# A nanobody against a Flavobacteriaceae SmpA / OmlA family protein

## The starting interface

The starting design is a 126-residue nanobody that sits across short helices and loops of an SmpA / OmlA family protein from Flavobacteriaceae. All structures and binding effects here are inferred by computation, not observed.

Target sequence: MKFRILTLILIILTSCINETKFDSEVWNKKGVDWQVTDFREKMVADLIKSDTLIGLNKIELFELIGKPGREFDNKLEYLVREKYEWNVDPEYIKYLWVDLDKNGIVTNCYLEKTR

Starting nanobody: QVQLVESGGGLVQPGGSLRLSCAASGSILDVLRKGWYRQAPGKQRELVAHIFRNGVILYADSVKGRFTISRDNAKNTVYLQMNSLKPEDTAVYYCNEKHIERDYYTGYIEGLYESWGQGTQVTVSS

Structure prediction before any mutation:
């Protein structure tokens, strides 16, 4: 039995709420207070599920989602959301991680949530 | 194998317009993105525009505001509307598609493939 359609339906159902299509201009807005703003958080699932970043070189990648907050040898880190509960302690921080091969080509991306 | 055929090139005066088309045929693979590159004599091939399967579009800075990429998925065709053409837009324009093969159950990428057209000449000259 082919389960590909069922898996796709499950993914769609679990990700429909509060998700928007990726918009590069909105993703790259400057002067944003990430503590109160969820622009990237709403659109990052579209970016990951569509494989939009896969196979890009750094020039194309930076044109689309900007420069990373931190860069390591084969990984780039993008801040997606800092969400604070009451006052001072973060409820969570979300990062988009972008993996590069040794030629600087995007091979994977995924979301990391920390507390 | 996917076969890409460009059309719509030609000679045009500065300030003029052209519309390029690229029709895809052959084996159907999951298309990740479609795009246009160009290569002027003595220069390296450069990106002009990409359109991704989720509708995201990326333009080179040199063409933003003047060129528009679009597609008709029912016809497996991508278009490039080129307005306000300049002599520096003179090049051979190539259609490109990137295809992905992903294992549905494991999520691993099994293959990434590129297909190129033979190119169409665009000449902007008075």

Numbering is sequential along each chain, without an antibody scheme. The binder's CDR2 spans the target from F22 through D46 and S50–T52 to the E60–L64 helix, while CDR1 and CDR3 meet the target's D51–G55 loop. In the binder's framework, K64 pairs with target E63, and D61 lies near that same negative charge.

Each trial mutates the incumbent, the best binder so far, and is compared with it.

## CDR2 and CDR3

Trial 1 is N54D+V56D+K98G+Y104P. Binder N54 hydrogen-bonds to target D46, S50 and T52, V56 rests on target F22, K98 grazes target G55, and Y104 has no lasting contact. For this variant, predicted binding strength shrinks sharply, and no reliable pose emerges. The mutations cannot be judged separately, but aspartates beside acidic D46 and aromatic F22 are plausible liabilities.

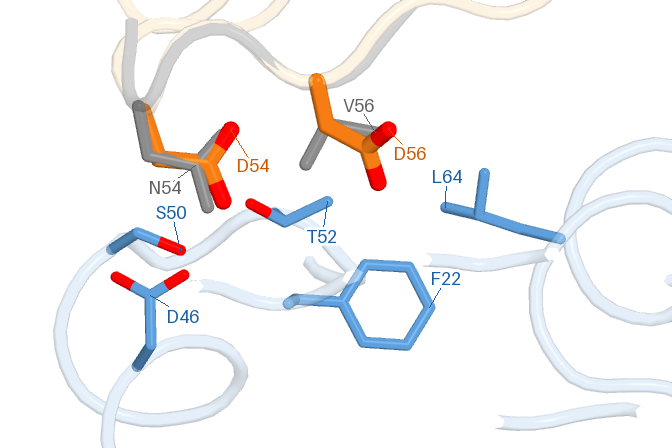
N54D and V56D, laid onto the earlier pose near target F22, D46, S50 and T52, with old side chains gray, new ones orange and target residues blue. In every panel, a dashed line is a polar contact in that particular model; the text counts only contacts that most of the models share.

Trial 2 is L58N+R102M+Y104L+Y105D. Binder L58 lies against target E60, E63 and L64, R102 forms a salt bridge with target D51, and neither tyrosine engages. The variant is predicted to perform far worse than the incumbent. Its placement is uncertain, perhaps because it gives up both a hydrophobic contact and a charge pair.

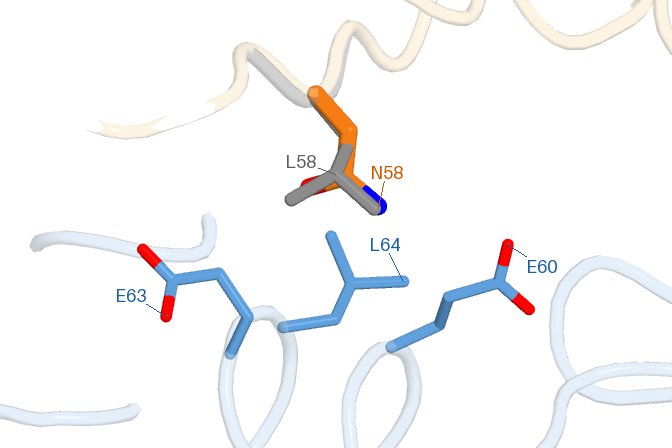
L58N, laid onto the earlier pose beside target E60, E63 and L64.

Trial 3 is F52I+I100V+Y104D+Y105L. Binder F52 covers target T52 and L56, I100 touches target D51, and the tyrosines are free of the target. Put simply, the model has this binder sticking much less tightly, with no dependable pose. Isoleucine may fail to replace the flat ring, although the other mutations could contribute.

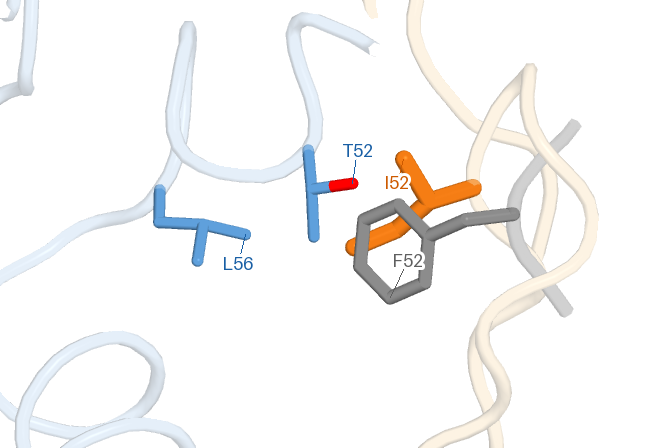
F52I beside target T52 and L56.

## CDR1 and the target's I54–G55 loop

Trial 4 is R33K+Y105F. Binder R33 hydrogen-bonds to the backbone of target I54 and G55, while Y105 makes no steady contact. Adding these mutations should make binding weaker. The binder shifts, and K33 and K98 both form salt bridges with target E60. Binder R53 loses its hydrogen bond to the backbone of target S50, and N54 its bond to target D46. F105 stays uninvolved, and D61 moves clear of target E63. Arginine's broad hydrogen-bonding group probably holds the loop in a way that lysine cannot.

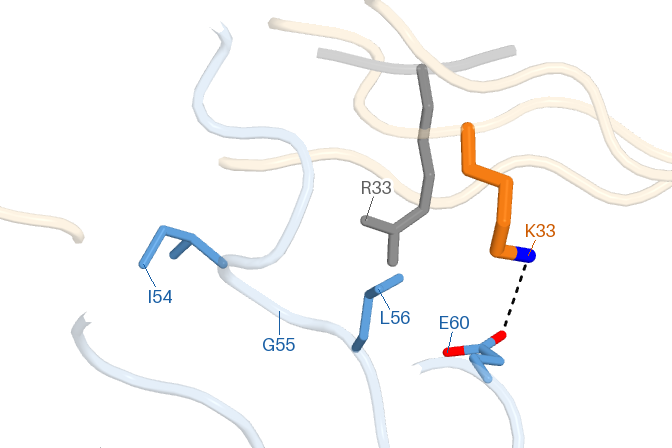
R33K with target I54, G55, L56 and E60.

## The CDR2 flank at target F22

Trial 5 is V56W+I57W. Binder V56 touches only target F22, and I57 has no regular partner. With both tryptophans installed, the design is expected to prove a superior binder, and it becomes the incumbent. W56 spreads over target F22, D23 and S24, while W57 just brushes target L64. Binder R53 gives up its hydrogen bond to the backbone of target S50. The extra surface covered by W56 is the likeliest benefit, though neither mutation is tested alone.

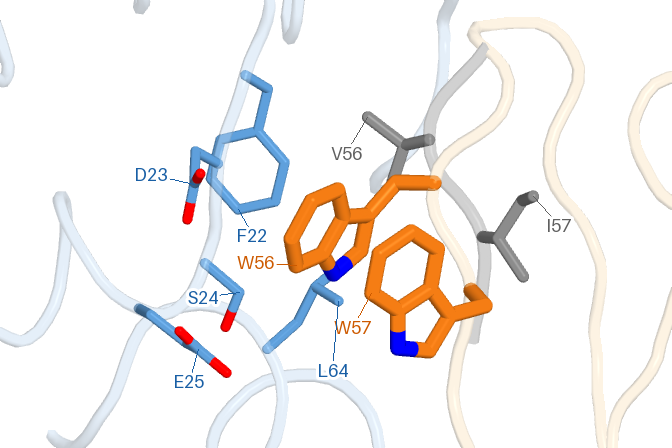
V56W and I57W near target F22, D23, S24, E25 and L64.

## The periphery in CDR1 and CDR3

Trial 6 is L29F+K98A+Y105G+E114D. Of these binder residues, only K98 engages, through a hydrogen bond to the backbone of target G55 in the incumbent. When it comes to this set, modelled binding gets better, and the variant takes over as incumbent. None of the new side chains holds a contact, but binder N54 now also nestles against target D46. The contacts leave the gain largely unexplained.

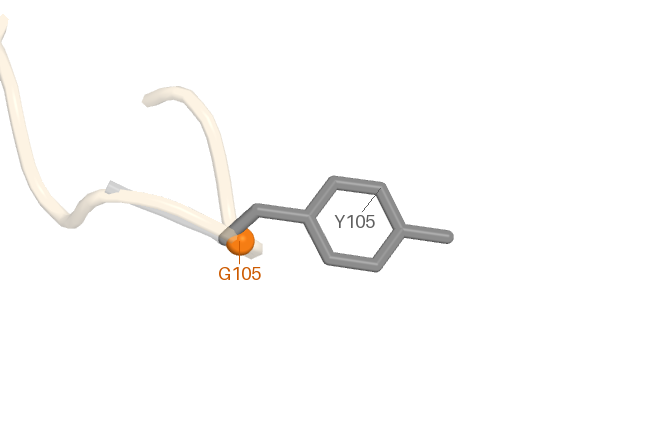
Y105G, with no target residue close enough to draw.

Trial 7 is H99S+D103S, at CDR3 positions without stable target contacts. For this variant, predicted binding strength persists at about the same level, and the incumbent stays. Neither serine finds a partner, which suggests these side chains matter little to recognition.

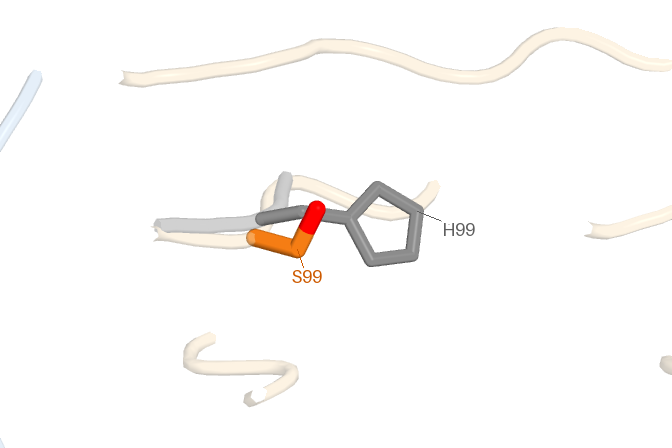
H99S, with the old binder laid onto the new pose and no target residue within drawing range.

## The face from target F22 to L64

Trial 8 is F52H+R53P+W56F+L58E. Binder F52 now touches target T52, L56 and L64, and R53 leans on target S50 while pairing with D51. Binder W56 covers target F22–S24, and L58 meets target E60, E63 and L64. The variant performs far worse than the incumbent in the prediction, with no credible pose. Glutamate facing an acidic helix and proline replacing a salt bridge are both suspects.

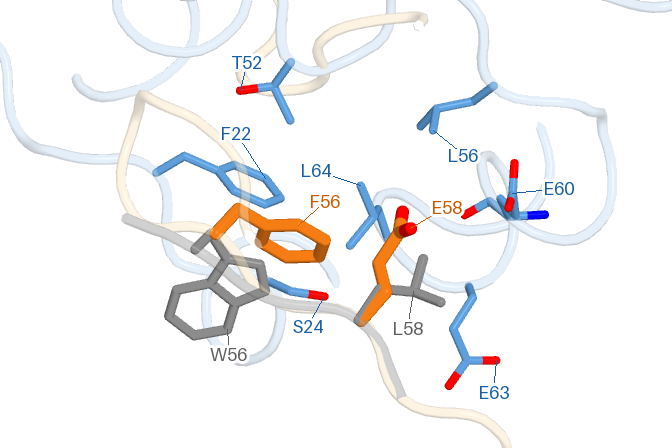
W56F and L58E, laid onto the earlier pose near target F22, S24, E60, E63 and L64.

Trial 9 is D30S+I109V. Binder D30 has no steady partner, and I109 rests against target I54. In short, the binder is predicted to stick much as before, so the incumbent remains. S30 stays free, V109 keeps the contact with target I54, and binder L112 joins it there. A slightly smaller hydrophobic residue appears to suffice.

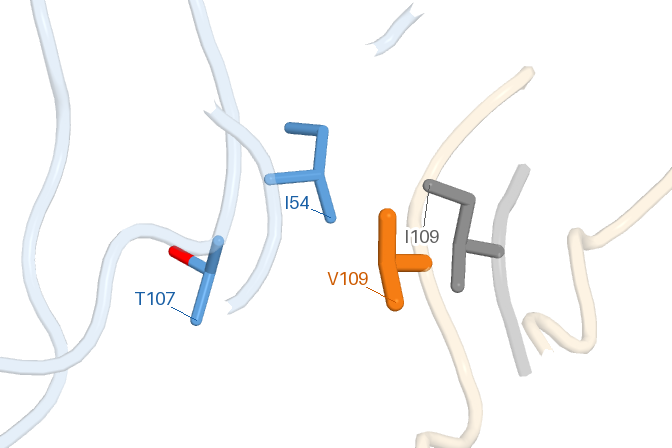
I109V with target I54 and T107.

Trial 10 is W56L+W57I. Binder W56 lies across target F22–S24, and W57 skims target L64. These mutations should make binding much weaker. L56 of the binder touches target F22 and L64 but misses D23 and S24, and I57 disengages. The pose shifts, costing binder N54 its hydrogen bonds to target D46 and S50. New contacts, including a hydrogen bond from binder Y37 to target E60, do not compensate. Since position 57 simply reverts, comparison with trial 5 suggests that the tryptophans help hold CDR2 in place.

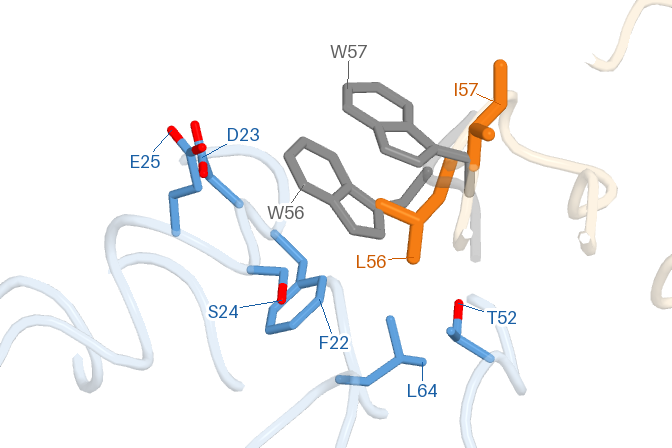
W56L and W57I near target F22, D23, S24, T52 and L64.

## CDR2 and the adjoining CDR3 loop

Trial 11 is H50A+I100Y. Binder H50 hydrogen-bonds to target E60, and I100 only grazes target D51. With this pair installed, the design is expected to be a far inferior binder, and it has no trustworthy pose. Alanine cannot supply the hydrogen bond, and tyrosine may crowd the loop. Either could be responsible.

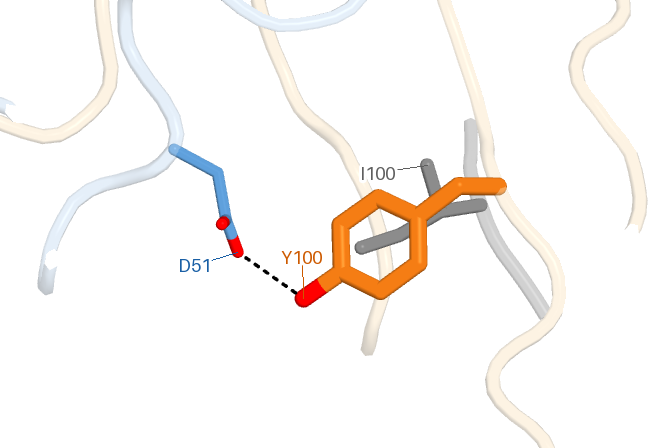
I100Y beside target D51.

Trial 12 is F52I+R53N+N54V+L58V. Binder F52 and L58 cover the target's T52, L56 and E60–L64 helix, R53 meets target S50 and D51, and N54 bonds to target D46, S50 and T52. Here, computed binding gets much worse, and the pose is unresolved. The variant removes a charge and a hydrogen-bonding side chain while shrinking hydrophobic ones, so several losses probably combine.

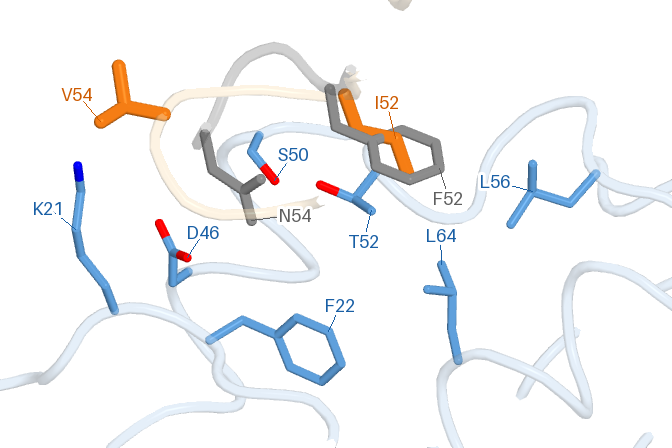
N54V and F52I, laid onto the earlier pose near target F22, D46, S50, T52 and L56.

Trial 13 is H99S+Y108S, where neither binder residue keeps contact with the target. Predicted binding strength holds roughly steady, and the incumbent is kept. The serines remain unengaged, and binder L47 loses a contact with target E60 at no evident cost.

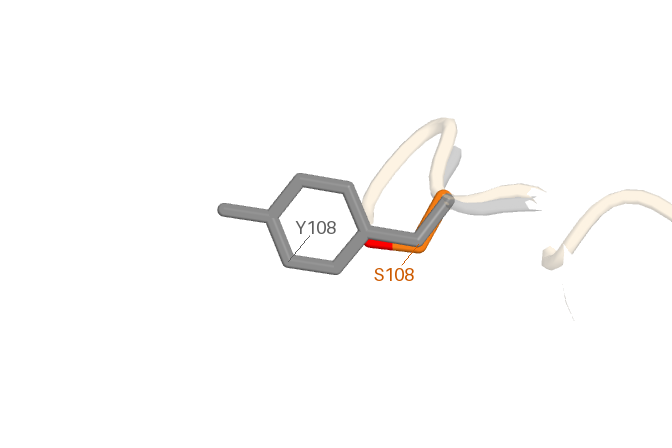
Y108S, with no target residue near enough to show.

Trial 14 is D103S+E110L, replacing acidic binder residues that have no steady partners. The variant is predicted to perform on par with the incumbent, which stays. Neither replacement engages, so these charges probably lie too far from the target to matter.

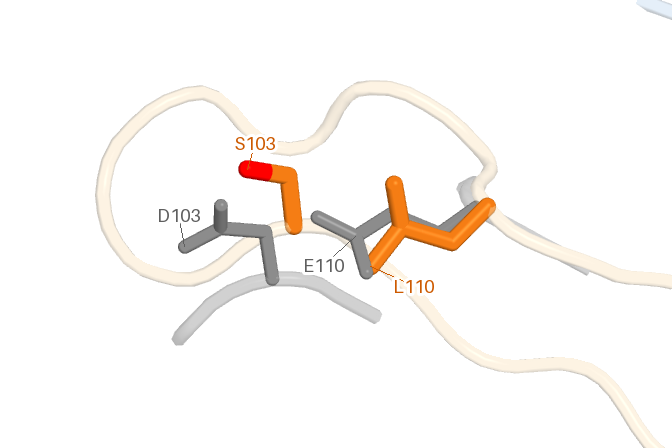
E110L and D103S, with no target residue close enough to appear.

Trial 15 is H50N+F52W. Binder H50 bonds to target E60, and F52 sits against target T52, L56 and L64. Put simply, the model has this binder sticking far less tightly, without a convincing pose. Asparagine may not reach E60, or tryptophan may be too large for the site.

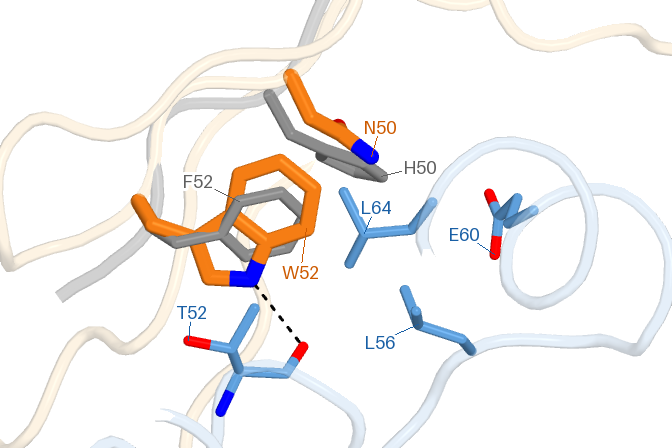
F52W and H50N with target T52, L56, E60 and L64.

## The complete interface

The best design comes from trial 6 and carries L29F+V56W+I57W+K98A+Y105G+E114D. Its predicted binding is far better than the starting design's, though confidence in the modelled interface is only moderate.

Best design: QVQLVESGGGLVQPGGSLRLSCAASGSIFDVLRKGWYRQAPGKQRELVAHIFRNGWWLYADSVKGRFTISRDNAKNTVYLQMNSLKPEDTAVYYCNEAHIERDYGTGYIEGLYDSWGQGTQVTVSS

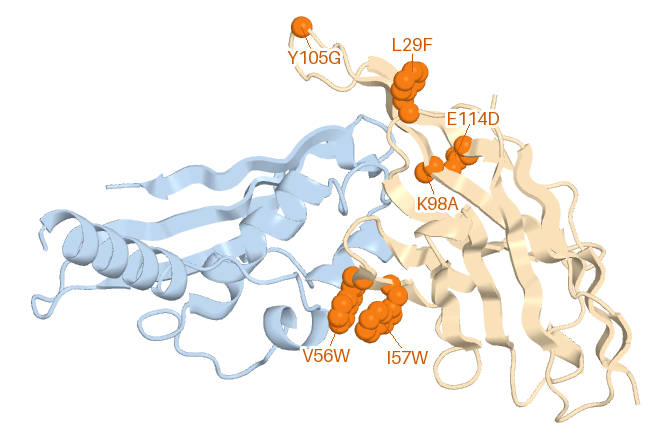
The whole final complex, with the target pale blue, the binder pale orange and side chains that differ from the start as orange spheres.

## What the target wants

The predictions favor an interface built on the binder's CDR2. They favor a broad tryptophan at 56 over target F22–S24, accompanied by W57, and hydrophobic F52 and L58 around target L56 and L64. The preferred polar side chains are N54 for target D46, S50 and T52, and H50 for target E60. Binder R53 and R102 answer the charge of target D51, while R33 holds the backbone at target I54. These preferences come from combined mutations, so individual contributions remain uncertain.

At the edge, isoleucine or valine suits binder position 109, and positions 30, 99, 103, 108 and 110 tolerate the replacements tried. The predictions argue against acidic residues on the CDR2 contact face, lysine at 33, giving up the tryptophan pair, and the tested replacements of H50, F52, N54 and L58.